Reading mutations in a minibinder against a ParE-like toxin

The target is a ParE-like toxin domain-containing protein from Cyanobacteriota, and the sequence used here may be one domain of it. Its binding site combines a strand near the N-terminus with a neighbouring helical surface of aromatic, polar and positively charged side chains.

Target sequence: MKSFATADFWKAYAELSPEIKEQAQKAYQLWQENSLHPSLHFKKVGKNLWSARISGGYRALALKSGDDYYWIWIGNHDEYESFLN

Starting minibinder, 85 residues: MKIREIGENYVVAEFRDMNEANDVYPALDRDFERRGHKIDTYVSAEVPIKDGRWFFRFYLSKKYKLPGLTPRTLAELLERLARRQ

Modelled complex:
């Protein structure tokens, strides 16, 4: 299993506050150690689309391709719900 | 940032954290964009963490080739962009 971050992910990450960036780093470390950790709520939310919880108000999205994950976005919950429409 | 390995079709760069990578990766994307290219077509960045250290492995696409883009020239570009941060 490999994990990639796309240009779109980094553009979204750049808009985050320092606090949320720190939470994102911790969430990614945890996900890499154990993607099934309960606090991550890592789950399929669409065709090849997976969601992880960064914090109560923030989520990240990845596309799964084979055994690999491509993180394409990170942002607040309202924007996240727009992605799922 | 430190270049740790230059492979046949990849480069490994060590960043202090995601924030340092966020200073360099968007600059790399903008450099590609100025030349009329989307970075994700030619480069994929795997983000493994080892012992609290952030290693980014940049793979060059086997399908889409860009003249003048090699692991060596990518490493040189990454170093140049990192020094500007």
């Amino acid at each position: 299993m490999k994990s990639f971050a796309t240009a779109d992910f980094w553009k979204a990450y750049a808009e985050l506050s320092p606090e949320i960036k720190e939470q994102a780093q911790k969430a990614y470390q945890l996900w890499q150690e154990n993607s099934l950790h309960p606090s991550l709520h890592f789950k399929k939310v669409g065709k090849n689309l997976w969601s992880a919880r960064i914090s109560g108000g923030y989520r990240a999205l990845a596309l799964k391709s084979g055994d690999d994950y491509y993180w394409i976005w990170i942002g607040n919950h309202d924007e996240y719900e727009s992605f799922l429409n | 940032m430190k270049i740790r390995e230059i492979g046949e079709n990849y480069v490994v760069a060590e960043f202090r954290d995601m924030n340092e990578a966020n200073d360099v990766y968007p600059a790399l994307d903008r450099d590609f964009e100025r030349r009329g290219h989307k970075i994700d077509t030619y480069v994929s960045a795997e983000v493994p963490i080892k012992d609290g250290r952030w290693f980014f492995r940049f793979y060059l696409s086997k399908k889409y080739k860009l003249p003048g883009l090699t692991p060596r020239t990518l490493a040189e570009l990454l170093e140049r962009l990192a020094r500007r941060q």

The binder lays its third strand alongside target residues K2 to A5 and rests its first helix against target W10, K11 and Y13. Its third and fourth strands also reach the target helix carrying Q25, Y28, Q29 and Q32. All structures and changes in binding described here are computed predictions, and none has been checked by experiment. Each mutant is compared with the current lead, the best design so far.

Q: Binder P48, in the third strand, only grazes target Q32. What does P48F do?

A: It is predicted to boost binding greatly, and the mutant becomes the current lead. F48 hardly touches Q32 either, so direct contact does not explain the gain. Proline lacks a backbone NH and restricts backbone shape, so removing it probably helps the strand that pairs with the target.

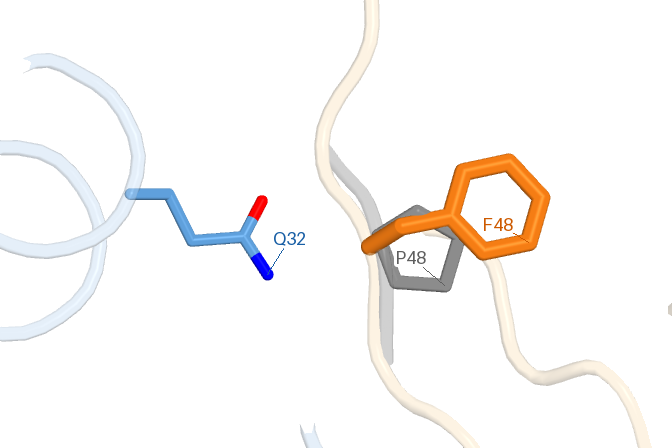
P48F beside target Q32, with the old side chain in gray, the new one in orange and the target in blue. The close-ups each come from a single predicted structure, whose polar contacts are dashed; a bond that most other predictions lack is treated as absent in the text.

Q: Binder R84, in the second helix, has no lasting contact with the target. What follows from reversing its charge with R84E?

A: Predicted binding is essentially unchanged, and the current lead stays. E84 makes no lasting contact either, so the charge probably lies too far from the site to matter.

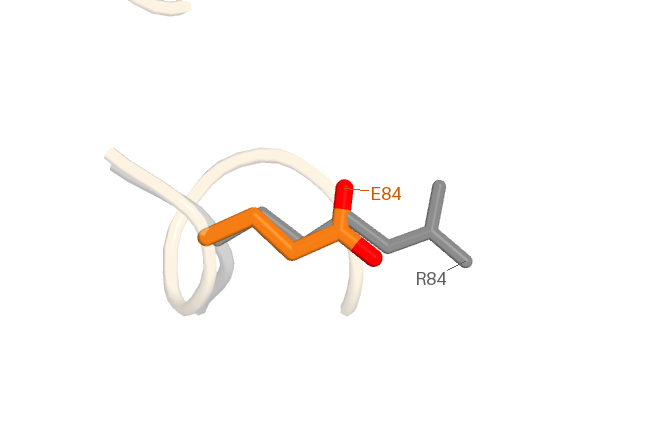
R84E, with no target residue near enough to be drawn.

Q: Binder P26, in the first helix, makes no consistent contact with the target. How does P26L fare?

A: This mutation is predicted to boost binding and joins the current lead. L26 lies against target W10 and K11, while binder D29 and E33 gain salt bridges to K11 relative to the previous lead. Leucine suits both the tryptophan ring and the hydrocarbon stem of lysine, and losing proline may also steady the helix that presents these acids.

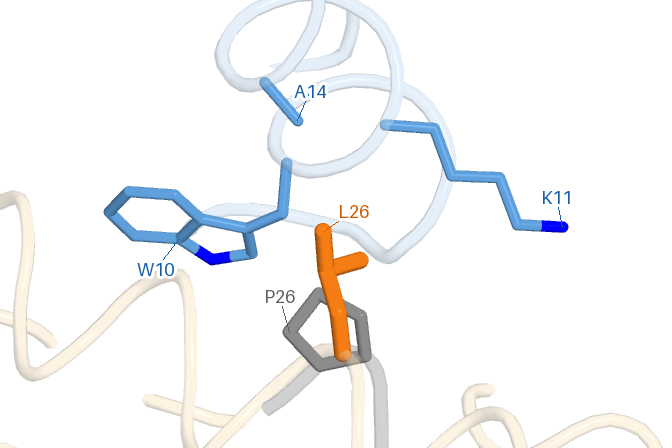
P26L with target W10, K11 and A14.

Q: Binder D40, in a loop, rests against target T6 and hydrogen-bonds to the backbone of A7. What happens with D40G?

A: Binding is predicted to stay about level, so D40 is kept. Glycine has no side chain and maintains neither contact. The interactions of aspartate may do little more than repay the cost of shedding its surrounding water.

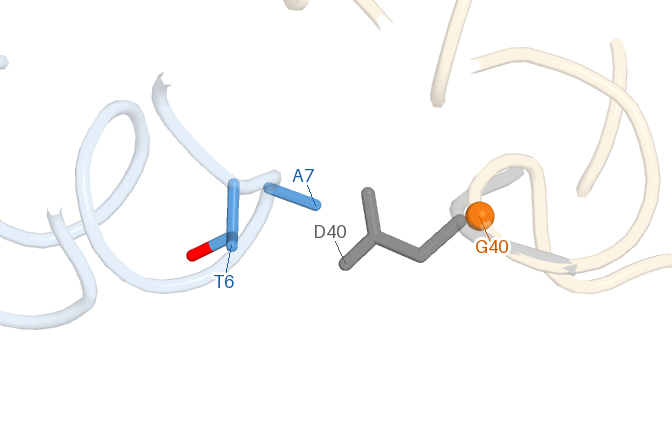
D40G with target T6 and A7.

Q: Binder D40 touches target T6 and A7, and binder F56, in the fourth strand, lies against target W10. What do D40Q and F56K do together?

A: The pair is predicted to diminish binding sharply and is dropped. Q40 still touches T6 but lacks the hydrogen bond to A7, and K56 still meets W10. Binder N22 loses its hydrogen bond to the W10 backbone, and binder A45 its backbone pairing with target A5. Burying a charge in a hydrophobic spot is a plausible cause, although this mutant alone cannot separate the mutations.

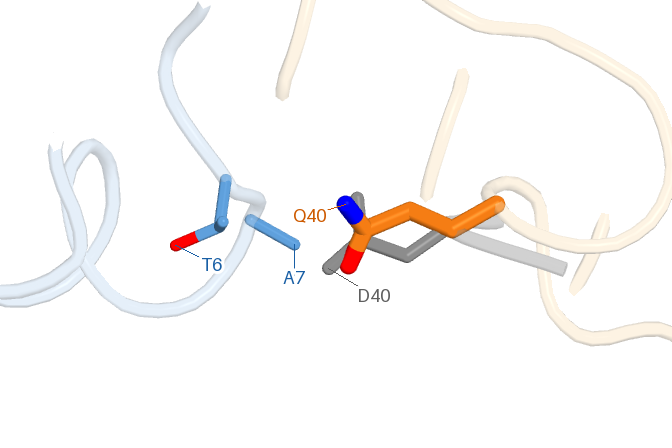
D40Q with target T6 and A7.

Q: In the current lead, now carrying L26, binder R84 still has no persistent target contact. What does R84E do in this background?

A: Again the prediction shows no real change in binding, and R84 remains. E84 finds no partner on the target, consistent with a position outside the interface.

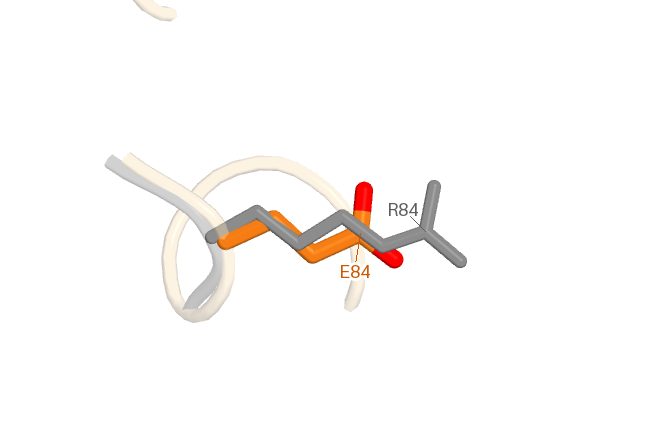
R84E, with no target residue within drawing range.

Q: Binder N22, in the first helix, touches target W10, Y13 and A14 and hydrogen-bonds to the W10 backbone. Binder I49, in the third strand, touches target Q29 and bonds through its backbone to Q32. What comes of N22G with I49L?

A: Modelled binding holds about steady, and neither mutation is kept. G22 only brushes W10, while L49 lies against Y28, Q29 and Q32 without the hydrogen bond. Broader packing by leucine might offset the lost contacts, or both changes might simply be mild.

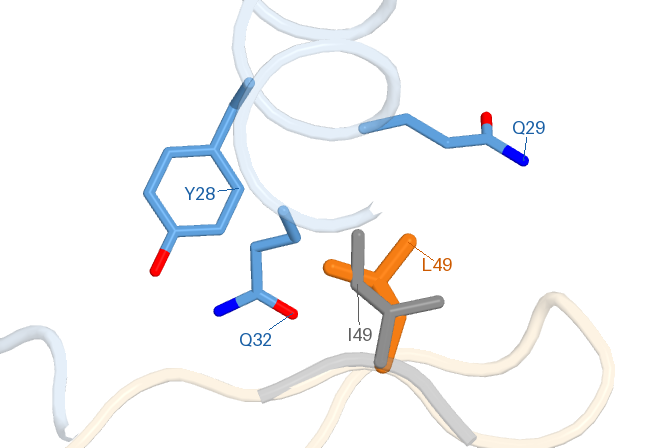
I49L with target Y28, Q29 and Q32.

Q: Binder D29, in the first helix, forms a salt bridge with target K11, and binder E46, in the third strand, lies against target K2 and F4. What is the effect of D29H with E46K?

A: Together they are predicted to diminish binding greatly, so the current lead stands. H29 scarcely reaches target A7 and K11, while K46 stays against K2 and F4. Binder I49 gains packing against target Q32, but binder E33 loses its bridge to K11, and the backbone hydrogen bonds from binder A45 and V47 to target A5 and Q32, respectively, disappear. Both mutations remove negative charge near a target lysine and K46 adds a positive one, so poorer charge matching is likely, with each mutation's share unknown.

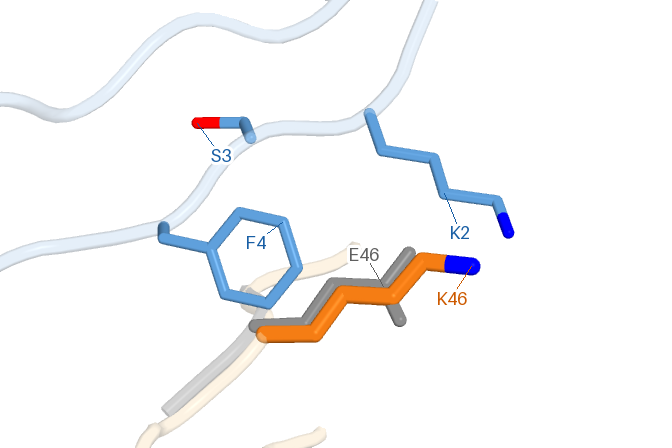
E46K with target K2, S3 and F4.

Q: Binder D40 meets target T6 and the backbone of A7. What if D40H puts a ring there?

A: No appreciable shift in binding is predicted, and the mutant is set aside. H40 keeps both contacts. The bridge from binder E33 to target K11 and the pairing of binder A45 with target A5 are lost, which suggests that these losses need not be costly in themselves.

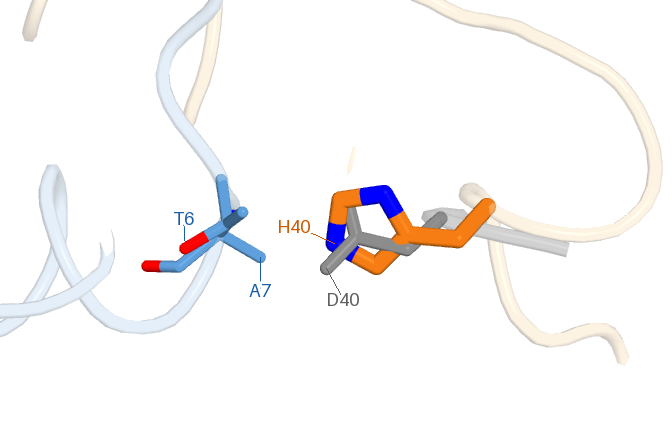
D40H with target T6 and A7.

Q: What does D40Q do alone, replacing the same binder aspartate beside target T6 and A7?

A: It leaves predicted binding about where it was, and D40 stays. Q40 preserves the packing on T6 and the hydrogen bond to A7, so a negative charge seems unnecessary here. This points to F56K as the main source of the large predicted loss when the two were combined.

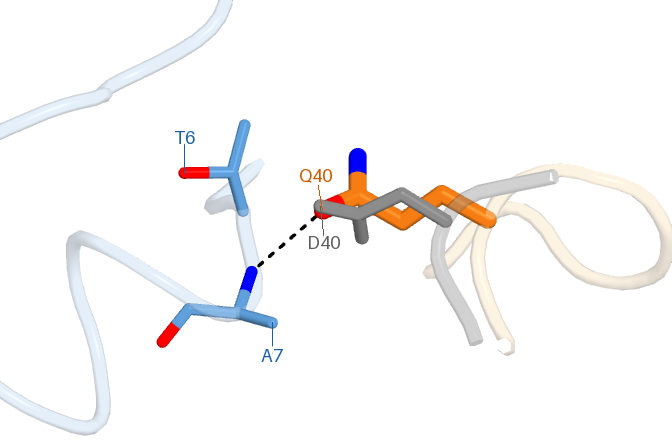
D40Q with target T6 and A7.

Q: Binder F48 skims target Q32, and binder F56 sits against target W10. How does the combination F48R and F56L fare?

A: It is predicted to boost binding, and both mutations enter the current lead. R48 still only skims Q32, L56 still meets W10, and binder V47 loses its backbone hydrogen bond to Q32. These contacts do not explain the gain. Leucine may fit beside W10 more comfortably than phenylalanine while staying hydrophobic, unlike lysine, but this mutant cannot assign the credit.

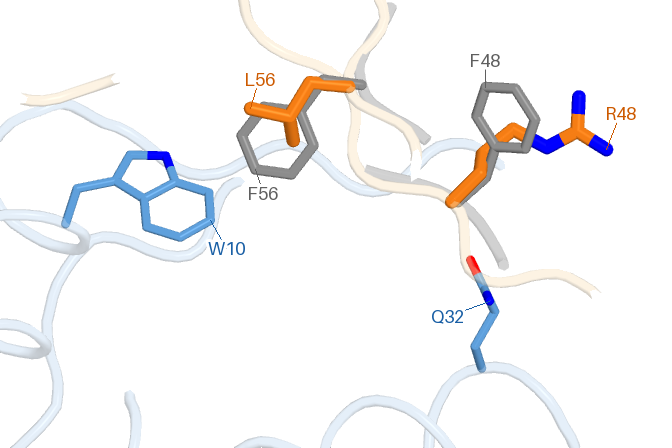
F56L and F48R with target W10 and Q32.

Q: Binder N19, in the first helix, hydrogen-bonds to target Y13, and binder E46 touches target K2 and F4. What results from N19Y with E46A?

A: Computed binding is much the same, and the pair is not carried forward. Y19 trades Y13 for packing against target K21 and hydrogen bonds to the side chain and backbone of target E22. A46 touches only F4, binder Y59 loses its hydrogen bond to K2, and binder A21 gains contact with target W10. Gains and losses may cancel, but in this pairing, at least, position 46 can do without an acid.

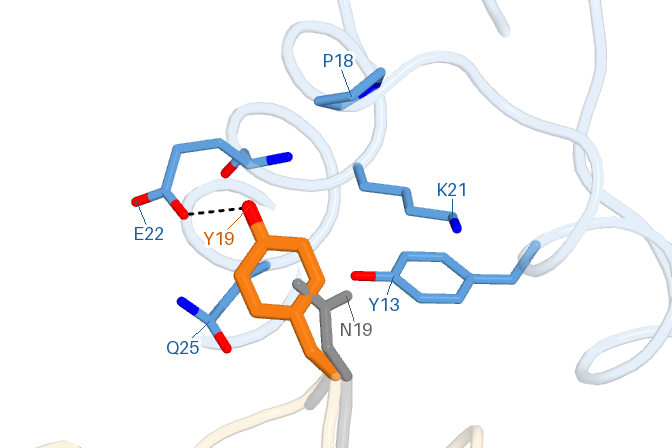
N19Y with target Y13, P18, K21, E22 and Q25.

Q: In the third strand, binder A45 pairs backbone to backbone with target A5. Binder I49 lies against target Y28 and Q29, its backbone bonding to Q32. What do A45W and I49F do?

A: They are predicted to diminish binding by a wide margin and are discarded. Both positions keep their backbone bonds, and F49 touches Q29 but not Y28. Binder V47 gains a backbone bond to Y28 and binder W54 a contact with Q29, yet binder L26 leaves target W10 and K11, and binder D40 stops packing against target T6. Extra bulk at either position may shift the binder and lift part of its helix away.

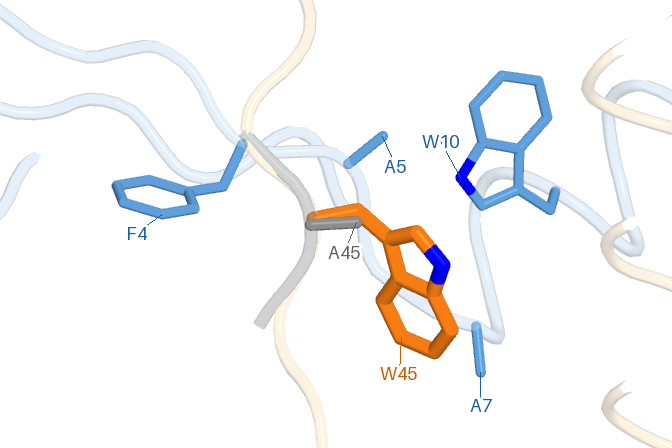
A45W with target F4, A5, A7 and W10.

Q: Binder V47, in the third strand, pairs with the backbone of target S3 and leans on target Y28. What about V47Y?

A: The mutation is predicted to diminish binding, so valine stays. Y47 keeps the pairing but meets target W10 instead of Y28. Binder N19 gains a hydrogen bond to target Q25, while the bonds from the backbone of binder M18 to Q25 and from binder Y25 to the backbone of target A7 are lost. Tyrosine probably outgrows the space beside Y28 and disturbs the seating of the first helix.

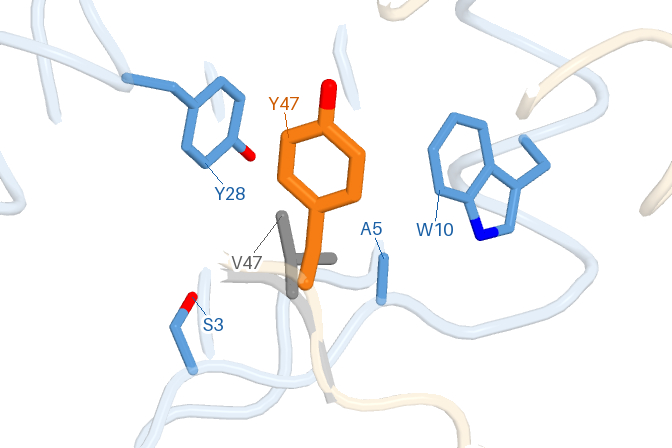
V47Y with target S3, A5, W10 and Y28.

Q: Binder W54, in the fourth strand, rests on target Q25 and Y28. How does W54Y compare?

A: The predicted effect on binding is negligible, and W54 is retained. Y54 makes only glancing contact with Q25. Binder M18 loses its contact with target F9 and its backbone bond to Q25, and binder N19 its bond to target Y13. Meanwhile binder V47 gains contact with target W10 and a backbone bond to Y28, and binder Y59 settles against target K2, which may compensate for the smaller ring.

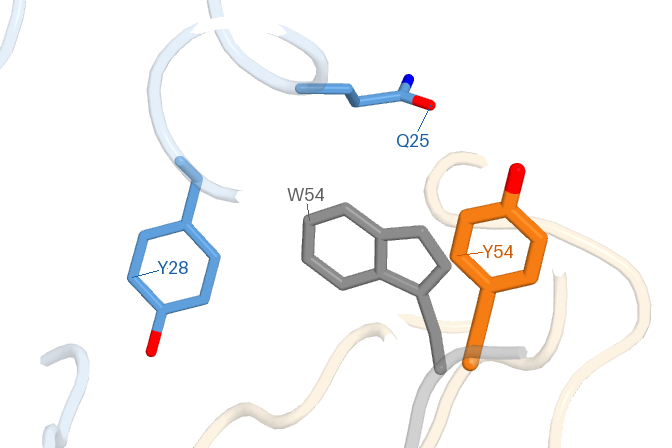
W54Y with target Q25 and Y28.

Q: Binder N22 hydrogen-bonds to the backbone of target W10 and nestles among W10, Y13 and A14. What does N22A do?

A: Expected binding barely moves, and the current lead is unchanged. A22 keeps the packing against W10 and Y13 but gives up A14 and the hydrogen bond, and binder Y59 loses its bond to target K2. Alanine's preference for helices may help, though the neutral result with the glycine-containing mutant also suggests that asparagine is dispensable.

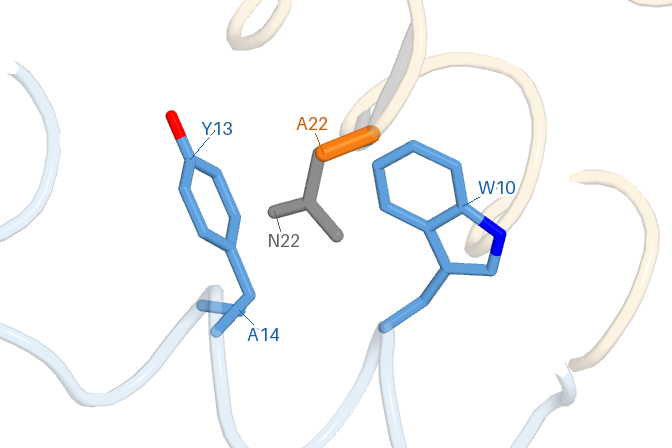
N22A with target W10, Y13 and A14.

Q: Binder R34, in the first helix, has no stable target contact, and binder R48 just brushes target Q32. What happens with R34K and R48F?

A: Binding is predicted to be about equal, and neither mutation is adopted. K34 stays off the target, F48 only brushes Q32, and binder N19 gains a hydrogen bond to target Q25. If the conservative R34K is neutral, phenylalanine and arginine are interchangeable at position 48, making F56L the likelier source of the earlier joint gain.

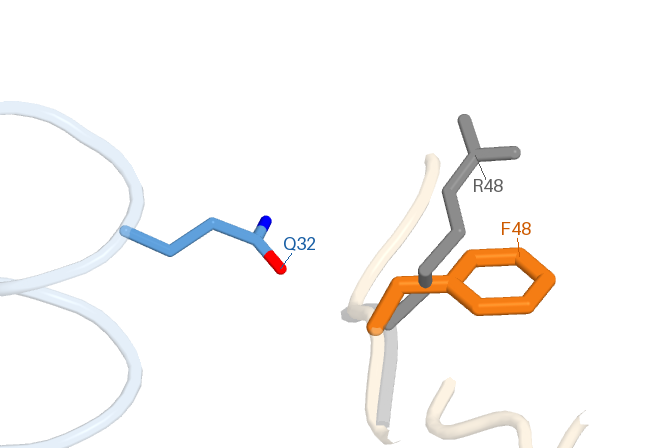
R48F with target Q32.

The best design overall carries P26L, P48R and F56L, which together are predicted to boost binding greatly over the start, and its interface is modelled with confidence.

Final sequence: MKIREIGENYVVAEFRDMNEANDVYLALDRDFERRGHKIDTYVSAEVRIKDGRWFLRFYLSKKYKLPGLTPRTLAELLERLARRQ

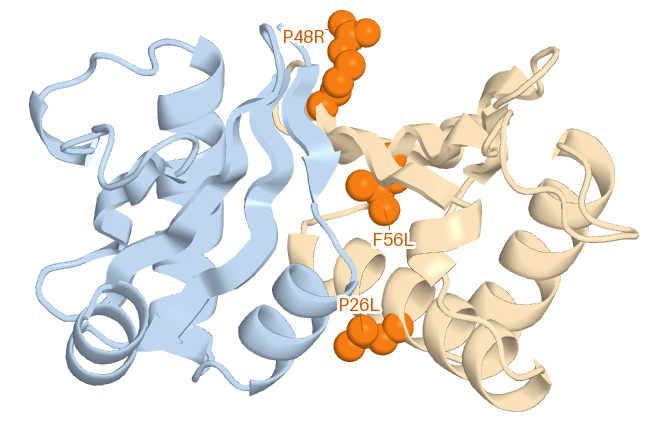
The final complex, with the target in pale blue, the binder in pale orange and the side chains changed by P26L, P48R and F56L as orange spheres.

The predictions favor a binder that pairs a strand with the target's N-terminal strand and surrounds target W10 with hydrophobic side chains. Binder A45 and V47 supply the backbone pairing, while M18, Y25, L26 and L56 gather around W10. Acids at binder positions 29 and 33 complement target K11, and an aliphatic residue at 49 and an aromatic one at 54 suit the helix bearing target Q25 and Y28. Binder position 48 accepts phenylalanine or arginine, 22 accepts alanine, and 40 and 84 tolerate every replacement tried.

The predictions argue against proline at binder positions 26 and 48, lysine at 56 and tyrosine at 47. On the evidence of paired mutations only, they also disfavor large aromatics at 45 and 49 together, and swapping the acids at 29 and 46 for histidine and lysine beside the target's own lysines.